# Shaping a minibinder against a NifU C-terminal domain

The binder covered a mostly helical surface on its target, a bacterial NIF system FeS cluster assembly NifU C-terminal domain-containing protein. Aliphatic and aromatic side chains made up much of this surface, and adjoining loops added polar and positively charged groups. The binder, a 94-residue miniprotein, met it with two helices and the loop between them. All structures and effects on binding described here were computed, and none was measured.

Target sequence: MPSRQVSLSVNDAPIALNNFVREYIDHVVDGILASLRGTGEIKSIDLSIEGDRVSIVLNNADLPLNPFVTRIIRNTIMGMVSSLKRVSTIEKMQIIIKK

Starting binder sequence: SKRLRAYAAELKEASEDLMAIAANFLQIRDGIRSYRKNNAGRMSKGNLRFAKKMEKLLLRDAQLGIRIAKRPRKELVRAKARLGLGPDQDVDDN

This is the structural model for those sequences.
């Protein structure tokens, strides 16, 4: 059984992730969601960034974000993804997690 | 041995990626902290609370990333030994 299904795409291209990095990304995203406060089980996450926009779909429902929260989440996720050696210029990105 | 060399290269990359993320998280945390100190009187209570939560999260995850990076490093040392490489030799050298 796959314990975690984390995929990352940058500019519509899939980015291969080592299992250690994949587990870490999963943990980081879980922590961000816990900071935003939504009770209940996390079943699926679709996090997308394009330009200054951040979209988080949690369990198939859009998660509303204010501009300050959006900026912090964007900087955190972009900082993580842009740190990966296989990633260069990010015009758009998407992290999909299924639990 | 081709598969072993590829595995060793993957471990090296994972370790370096985790360390780079951790360094970036500490920089982002410092930025949030600096902004909060300079703008606390102009921040809503909700935004201040979220900023403080993110400062804690970023520090915790930076520390975790550094700790996790030790795992692929240990496996890399073992893979290098099986390849006949010293601890300081690069798996990507030709």
């Amino acid at each position: 059984m796959p314990s975690r299904q984390v995929s990352l795409s940058v500019n519509d291209a899939p980015i291969a992730l080592n299992n250690f990095v994949r587990e870490y990304i999963d943990h980081v995203v879980d922590g961000i969601l816990a900071s935003l406060r939504g009770t209940g089980e996390i079943k699926s996450i679709d996090l997308s960034i394009e330009g200054d926009r951040v979209s988080i779909v949690l369990n198939n429902a859009d998660l509303p974000l204010n501009p300050f929260v959006t900026r912090i989440i964007r900087n955190t996720i972009m900082g993580m993804v842009s740190s990966l050696k296989r990633v260069s210029t990010i015009e758009k990105m998407q992290i999909i997690i299924k639990k | 041995s081709k598969r072993l060399r590829a595995y060793a290269a993957e471990l090296k990359e994972a370790s370096e990626d985790l360390m780079a993320i951790a360094a970036n998280f500490l920089q982002i945390r410092d930025g949030i902290r600096s902004y909060r100190k300079n703008n606390a009187g102009r921040m809503s209570k909700g935004n201040l609370r979220f900023a403080k939560k993110m400062e804690k999260l970023l520090l915790r995850d930076a520390q975790l990333g550094i700790r996790i990076a030790k795992r692929p490093r240990k496996e890399l040392v073992r893979a290098k030994a099986r390849l006949g490489l010293g601890p300081d030799q690069d798996v990507d050298d030709n």

The binder's first helix ran from target N18, K85 and R86, past Y24 and M80, to F68. Its second helix returned from target F68, past S35 and V28, to F20. Each round made one or two replacements in the running best, which at first was the starting design.

## Round 1: L64V

Against the target, L64V made for an essentially unchanged binder in the prediction. Binder L64, in the second helix, had rested against target Y24 and H27, whereas the shorter valine only grazed them. Close packing here apparently contributed little. The running best kept its leucine.

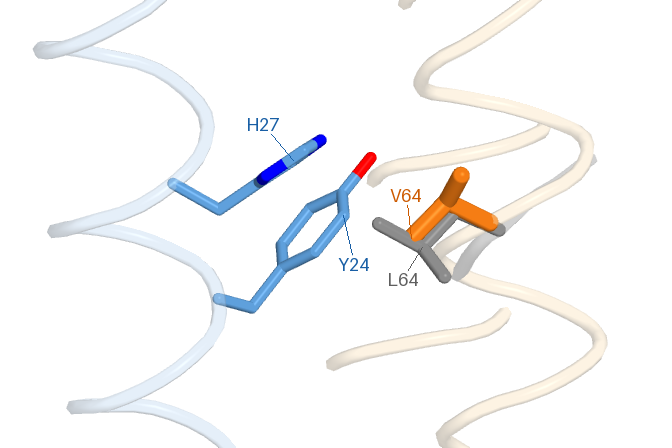
Binder replacement L64V beside target Y24 and H27, with the old side chain in gray, the new one in orange and target residues in blue. Only one of the repeated predictions is pictured each time, with dashes for its possible hydrogen bonds; some don't hold up in repeat predictions, and the text doesn't count them.

## Round 2: K53L

As a variant of the running best, K53L was a weaker predicted binder. Binder K53, in the second helix, had lain against target S35, but leucine found no lasting partner. A long, flexible side chain with a polar tip probably suited this serine better than a branched hydrocarbon did. Lysine stayed.

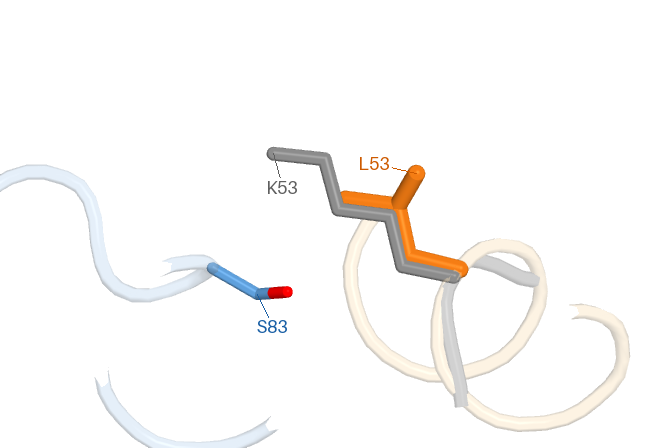
Binder replacement K53L, with the old binder laid onto the new pose and target S83 drawn.

## Round 3: N24K

Incorporating N24K was predicted to boost affinity. Binder N24, in the first helix, had hydrogen-bonded to target S83 and the backbone of G79. Lysine gave up those bonds and lay against G79 instead. Glycine leaves an open patch on a helix, and covering it with lysine's hydrocarbon stem may have been worth more than hydrogen bonds that compete with water. N24K entered the running best.

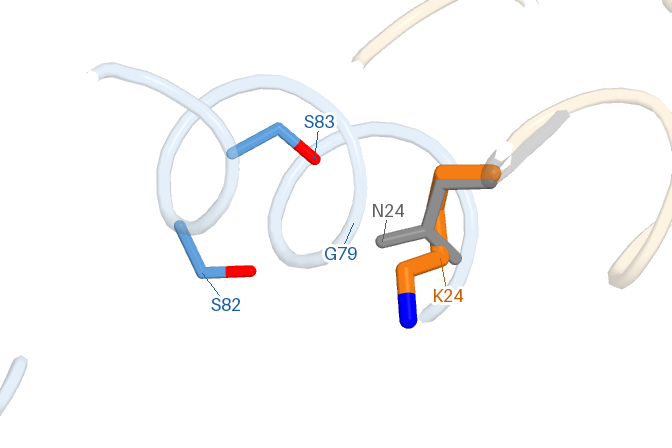
Binder replacement N24K near target G79, S82 and S83.

## Round 4: F25V

Predicted affinity for F25V was improved. Binder F25, in the first helix, had touched target Y24, V28, T76 and M80, while valine scarcely reached Y24. Elsewhere, binder L18 gained contact with target F20, and binder I28 met target T76 as binder M54 lost it.

Removing the ring may have let the surrounding helices settle more comfortably, a reminder that a well-connected side chain need not be the best fit. F25V was carried forward.

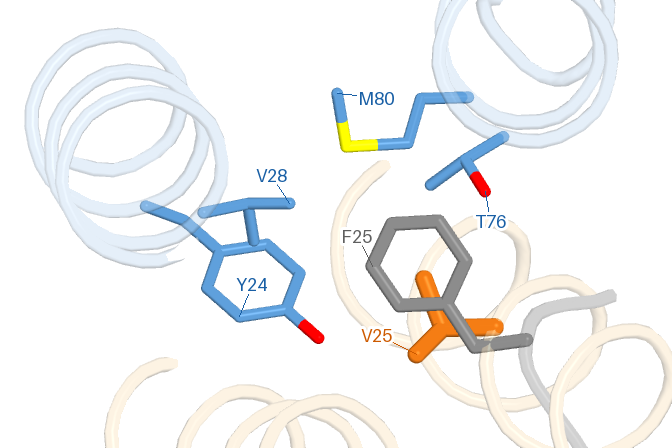
Binder replacement F25V among target Y24, V28, T76 and M80.

## Round 5: G31A and M54F

The variant with G31A and M54F was expected to bind more tightly than the running best. In the second helix, binder F54 kept methionine's contacts with target I32 and I72 and added T76. Neighbouring binder K53 gained a hydrogen bond to the backbone of target S35. Binder position 31, in the first helix, had no persistent target contact before or after.

The ring plausibly filled a hydrophobic patch, while alanine may have steadied the helix. Neither was tested alone, so the credit could not be divided. Both were kept.

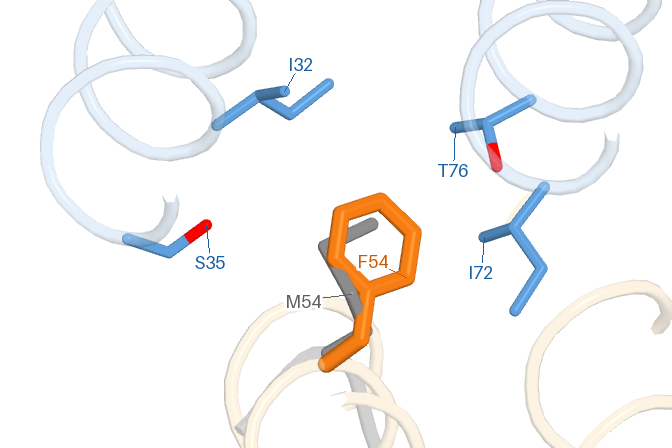
Binder replacement M54F with target I32, S35, I72 and T76.

## Round 6: D17Y and G65L

Together, D17Y and G65L made for a far worse predicted binder. Binder D17, in the first helix, had touched target L84 and hydrogen-bonded to the backbone of K85. Binder G65, in the second, had just brushed target Y24.

The variant could not be placed reliably on the target, so its contacts were unknown. Either larger side chain might have crowded the interface, and tyrosine might also have cost the backbone bond. Both were discarded.

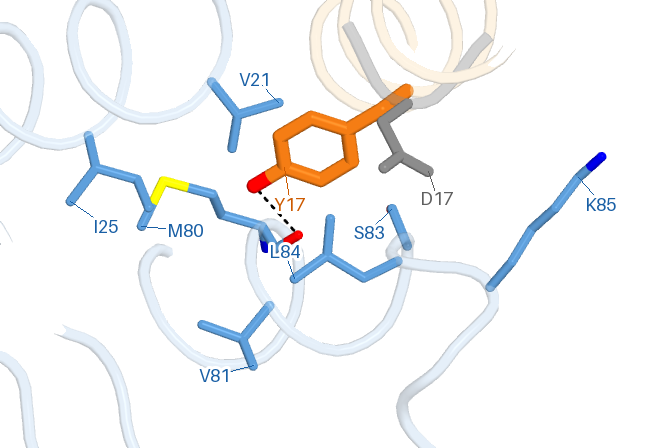
Binder replacement D17Y with target residues including V21, M80, L84 and K85.

## Round 7: A14W and F50V

The variant carrying A14W and F50V was a much weaker binder in the model. Binder F50, in the second helix, had nestled among target L36, F68, V69 and I72, but valine only skimmed L36 and V69. In the first helix, binder W14 kept alanine's contact with target N18 and added F20. Meanwhile, binder E10 lost its hold on target N18, and binder E13 its packing against target R86.

An underfilled hydrophobic patch, crowding by tryptophan or both could explain the drop. Neither replacement was kept.

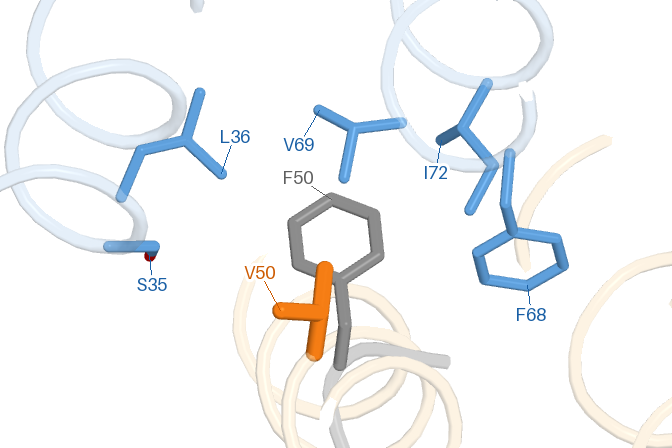
Binder replacement F50V among target S35, L36, F68, V69 and I72.

## Round 8: R71L

Incorporating R71L was predicted to reduce affinity sharply. Binder R71, late in the second helix, had leaned on target F20 and formed a salt bridge with E23, and leucine held neither. Binder E10 also rearranged its contacts around target N18 and N19, and binder E13 stopped packing against target R86.

Arginine probably suited this site because it could both lie along a ring and reach a carboxylate. It remained in the running best.

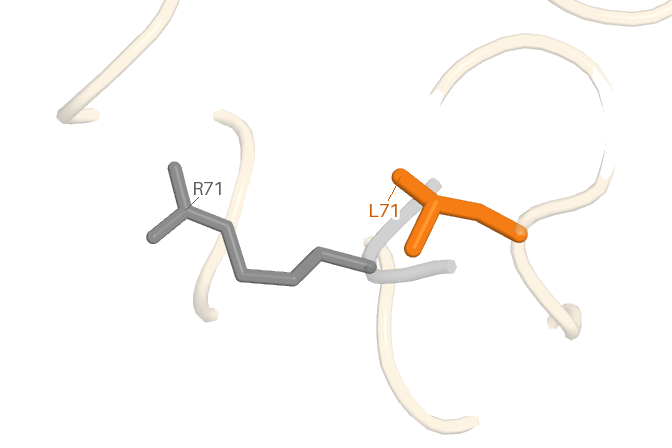
Binder replacement R71L, with the old binder laid onto the new pose and no target residue close enough to be drawn.

## Round 9: E13K

Computed affinity for E13K was compromised. Binder E13, in the first helix, had formed a salt bridge with target R86, which lysine hardly touched. Binder D17 took up a salt bridge with that arginine and touched target V21, but lost its bond to the backbone of target K85. A positive charge facing this basic loop likely turned attraction into repulsion. Glutamate was retained.

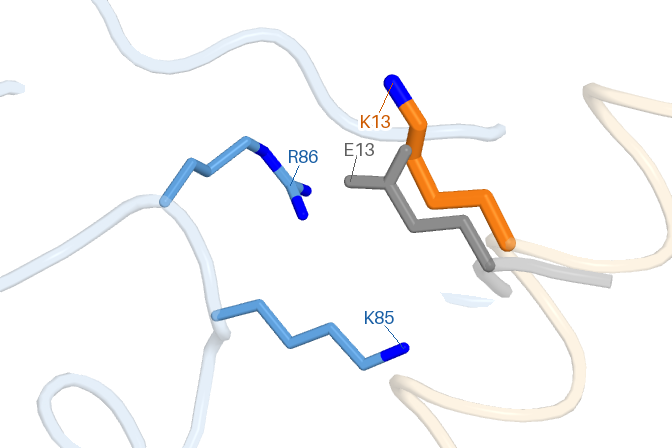
Binder replacement E13K beside target K85 and R86.

## Round 10: K24T and N47I

With K24T and N47I, the design was expected to bind far more weakly than the running best. Binder T24 still touched target G79 and added a hydrogen bond to S83. In the second helix, binder I47 stayed against target F68 but could not form asparagine's hydrogen bond to N66. Binder M43 and A51 both lost contact with target F68.

The asparagine may have aligned this end of the interface, although losing lysine could also have mattered. The pair was dropped.

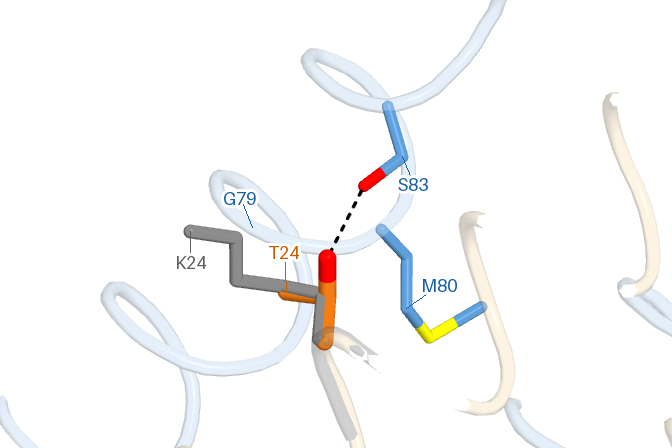
Binder replacement K24T near target G79, M80 and S83.

## Round 11: E10Y and P72W

Against the target, E10Y and P72W made for a far worse modelled binder. In the first helix, binder Y10 still touched target N18, but its hydrogen bond went to the backbone of N19 instead. In the second, binder W72 met target F20 as proline had.

Despite some new contacts nearby, binder E13, E16 and D17 each lost an interaction with the target loop bearing K85 and R86. The bulky rings may have shifted the first helix off that loop, though their separate effects were unknown. Neither was adopted.

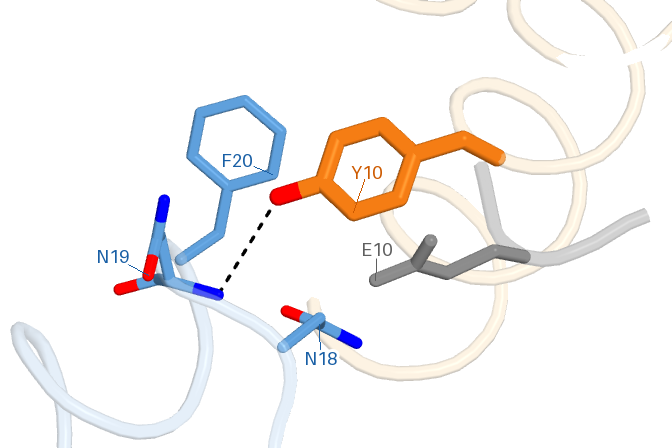
Binder replacement E10Y with target N18, N19 and F20.

## Round 12: L58R

As a variant of the running best, L58R was a stronger predicted binder. Binder L58, in the second helix, had only grazed target T76, whereas arginine lay against target I32. Binder F50 gained contact with target S35, and binder K53 moved its hydrogen bond from the backbone of target S35 to that of A34.

Arginine formed no salt bridge, so its reach may have mattered more than its charge. The gain came even though binder R49 approached the like-charged target R37, and binder I21 and V25 lost contact with target L84 and M80, respectively. L58R was carried forward.

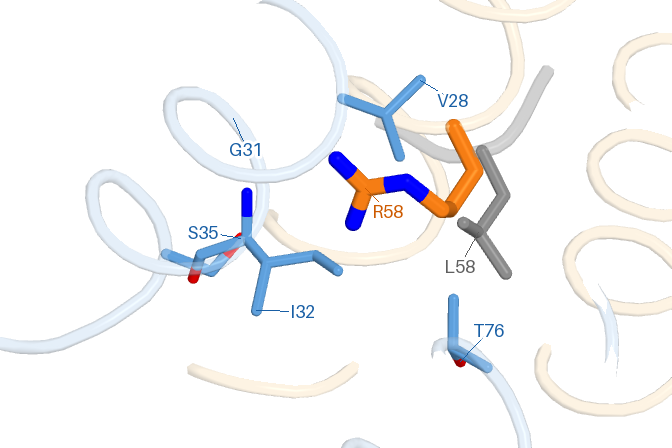
Binder replacement L58R with target V28, G31, I32, S35 and T76.

## Round 13: N47D and P72D

Incorporating N47D and P72D greatly reduced predicted affinity. Binder D47 preserved the contacts with target N66 and F68, and binder D72 still touched target F20, so the local contacts did not explain the result. Farther away, binder E10 lost its hydrogen bond to target N18, binder E13 lost packing against target K85 and R86, and binder K12 came near the like-charged target K85. The cost may therefore have been indirect. Both replacements were set aside.

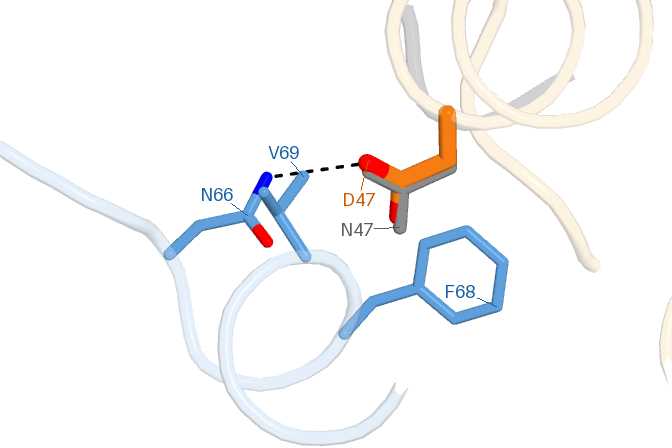
Binder replacement N47D beside target N66, F68 and V69.

## Round 14: I28F

Predicted affinity for I28F was about unaltered. Binder I28, in the first helix, had touched target T76, and phenylalanine extended this to N75 and G79. These small or polar residues perhaps offered too shallow a surface to reward a large ring. The running best kept isoleucine.

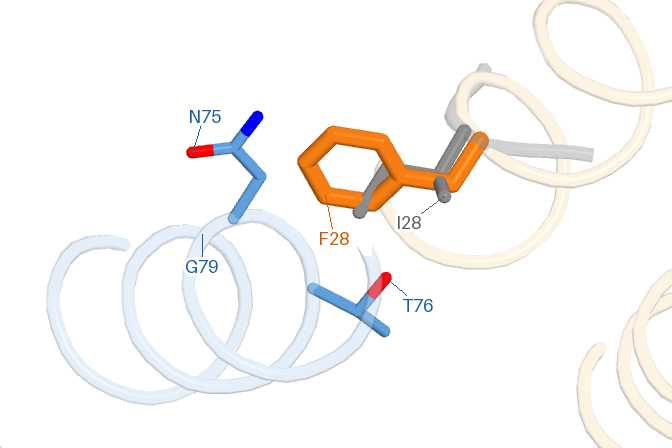
Binder replacement I28F near target N75, T76 and G79.

## Round 15: K24N and D61L

The variant with K24N and D61L was expected to bind more weakly than the running best. The restored binder N24 touched target G79 without recovering its original hydrogen bonds. In the second helix, binder L61 kept aspartate's contact with target V28, and its backbone still bonded to target Y24. Binder K53 lost its bond to target A34, and binder F54 its contact with target S35.

Undoing round 3 plausibly contributed, but the effect of D61L could not be separated. Neither was kept.

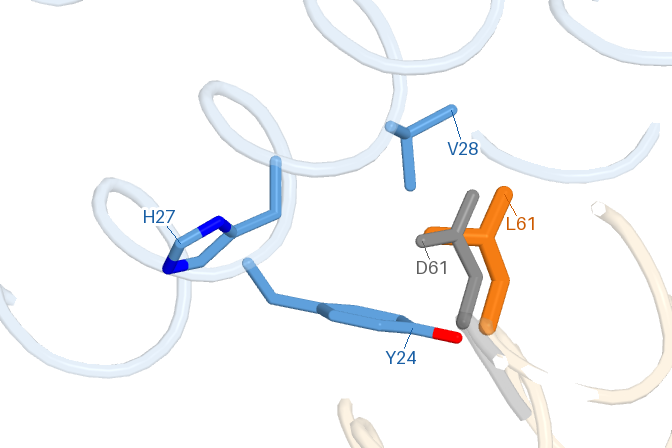
Binder replacement D61L with target Y24, H27 and V28.

## Round 16: A22Y

Against the target, A22Y made for a far worse binder in the prediction. Binder A22, in the first helix, had scarcely reached target Y24. Tyrosine pressed against it, while binder L64 lost that same partner and binder R58 lost target I32. The added ring probably acted as a wedge, displacing the second helix. Alanine stayed.

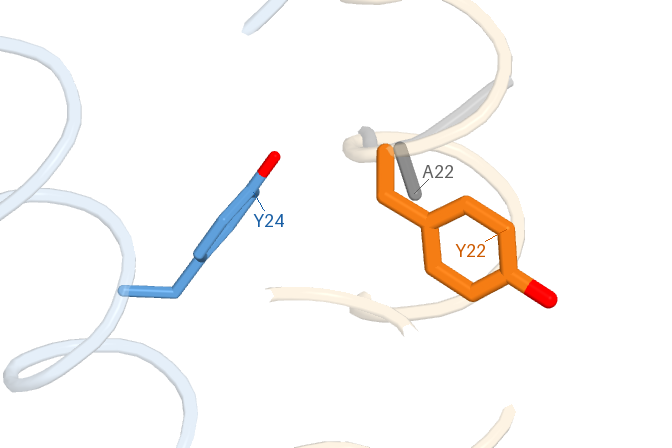
Binder replacement A22Y beside target Y24.

## Round 17: M43L

As a variant of the running best, M43L was predicted to be about equally effective. Binder position 43, in the connecting loop, rested against target F68 with either side chain, suggesting that these similarly sized hydrophobic residues did the same job. Methionine was retained.

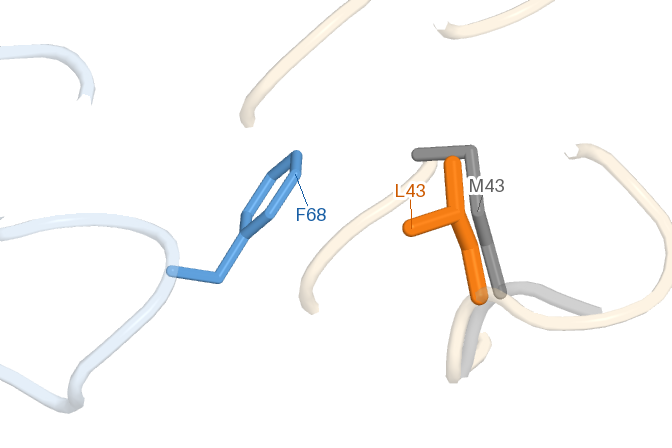
Binder replacement M43L beside target F68.

## The resulting design

The overall best design emerged in round 12 and carried N24K, F25V, G31A, M54F and L58R. It was predicted to bind far better than the starting design, and its interface was modelled with confidence.

Final binder sequence: SKRLRAYAAELKEASEDLMAIAAKVLQIRDAIRSYRKNNAGRMSKGNLRFAKKFEKLRLRDAQLGIRIAKRPRKELVRAKARLGLGPDQDVDDN

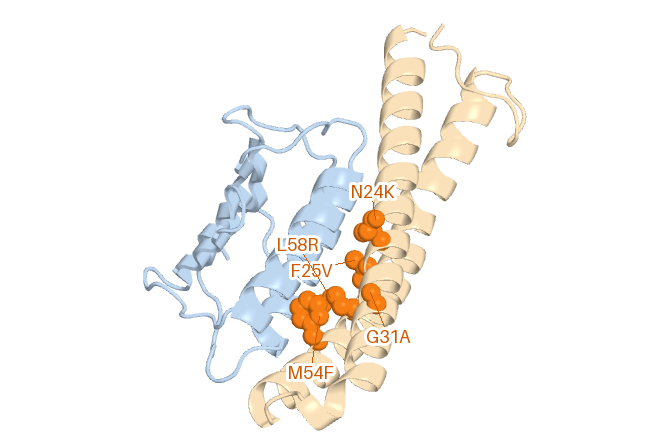
The whole final complex, with the target in pale blue, the binder in pale orange and side chains that differ from the start as orange spheres.

## What this target wants from a binder

The predictions favored aromatic side chains at binder positions 50 and 54, over the hydrophobic patch around target I32, L36, V69 and I72, although both positions were tested only in paired replacements. Single replacements supported long, flexible side chains at binder K24, K53 and R58, facing target G79, S35 and I32, respectively. Near target Y24 they favored modest size, with alanine at binder position 22 and valine at 25.

Charge pairing was favored where binder E13 met target R86 and where binder R71 met target E23 beside F20. Paired replacements also suggested, less firmly, preserving the hydrogen bonds from binder E10, D17 and N47 to target N18, the K85 backbone and N66. Binder positions 28, 43 and 64 tolerated the hydrophobic alternatives tried.

The predictions argued against a positive charge at binder position 13, leucine at 53 or 71, and large rings at 22 or 25. Added bulk was best judged by the whole interface, since a new contact could come with the loss of others.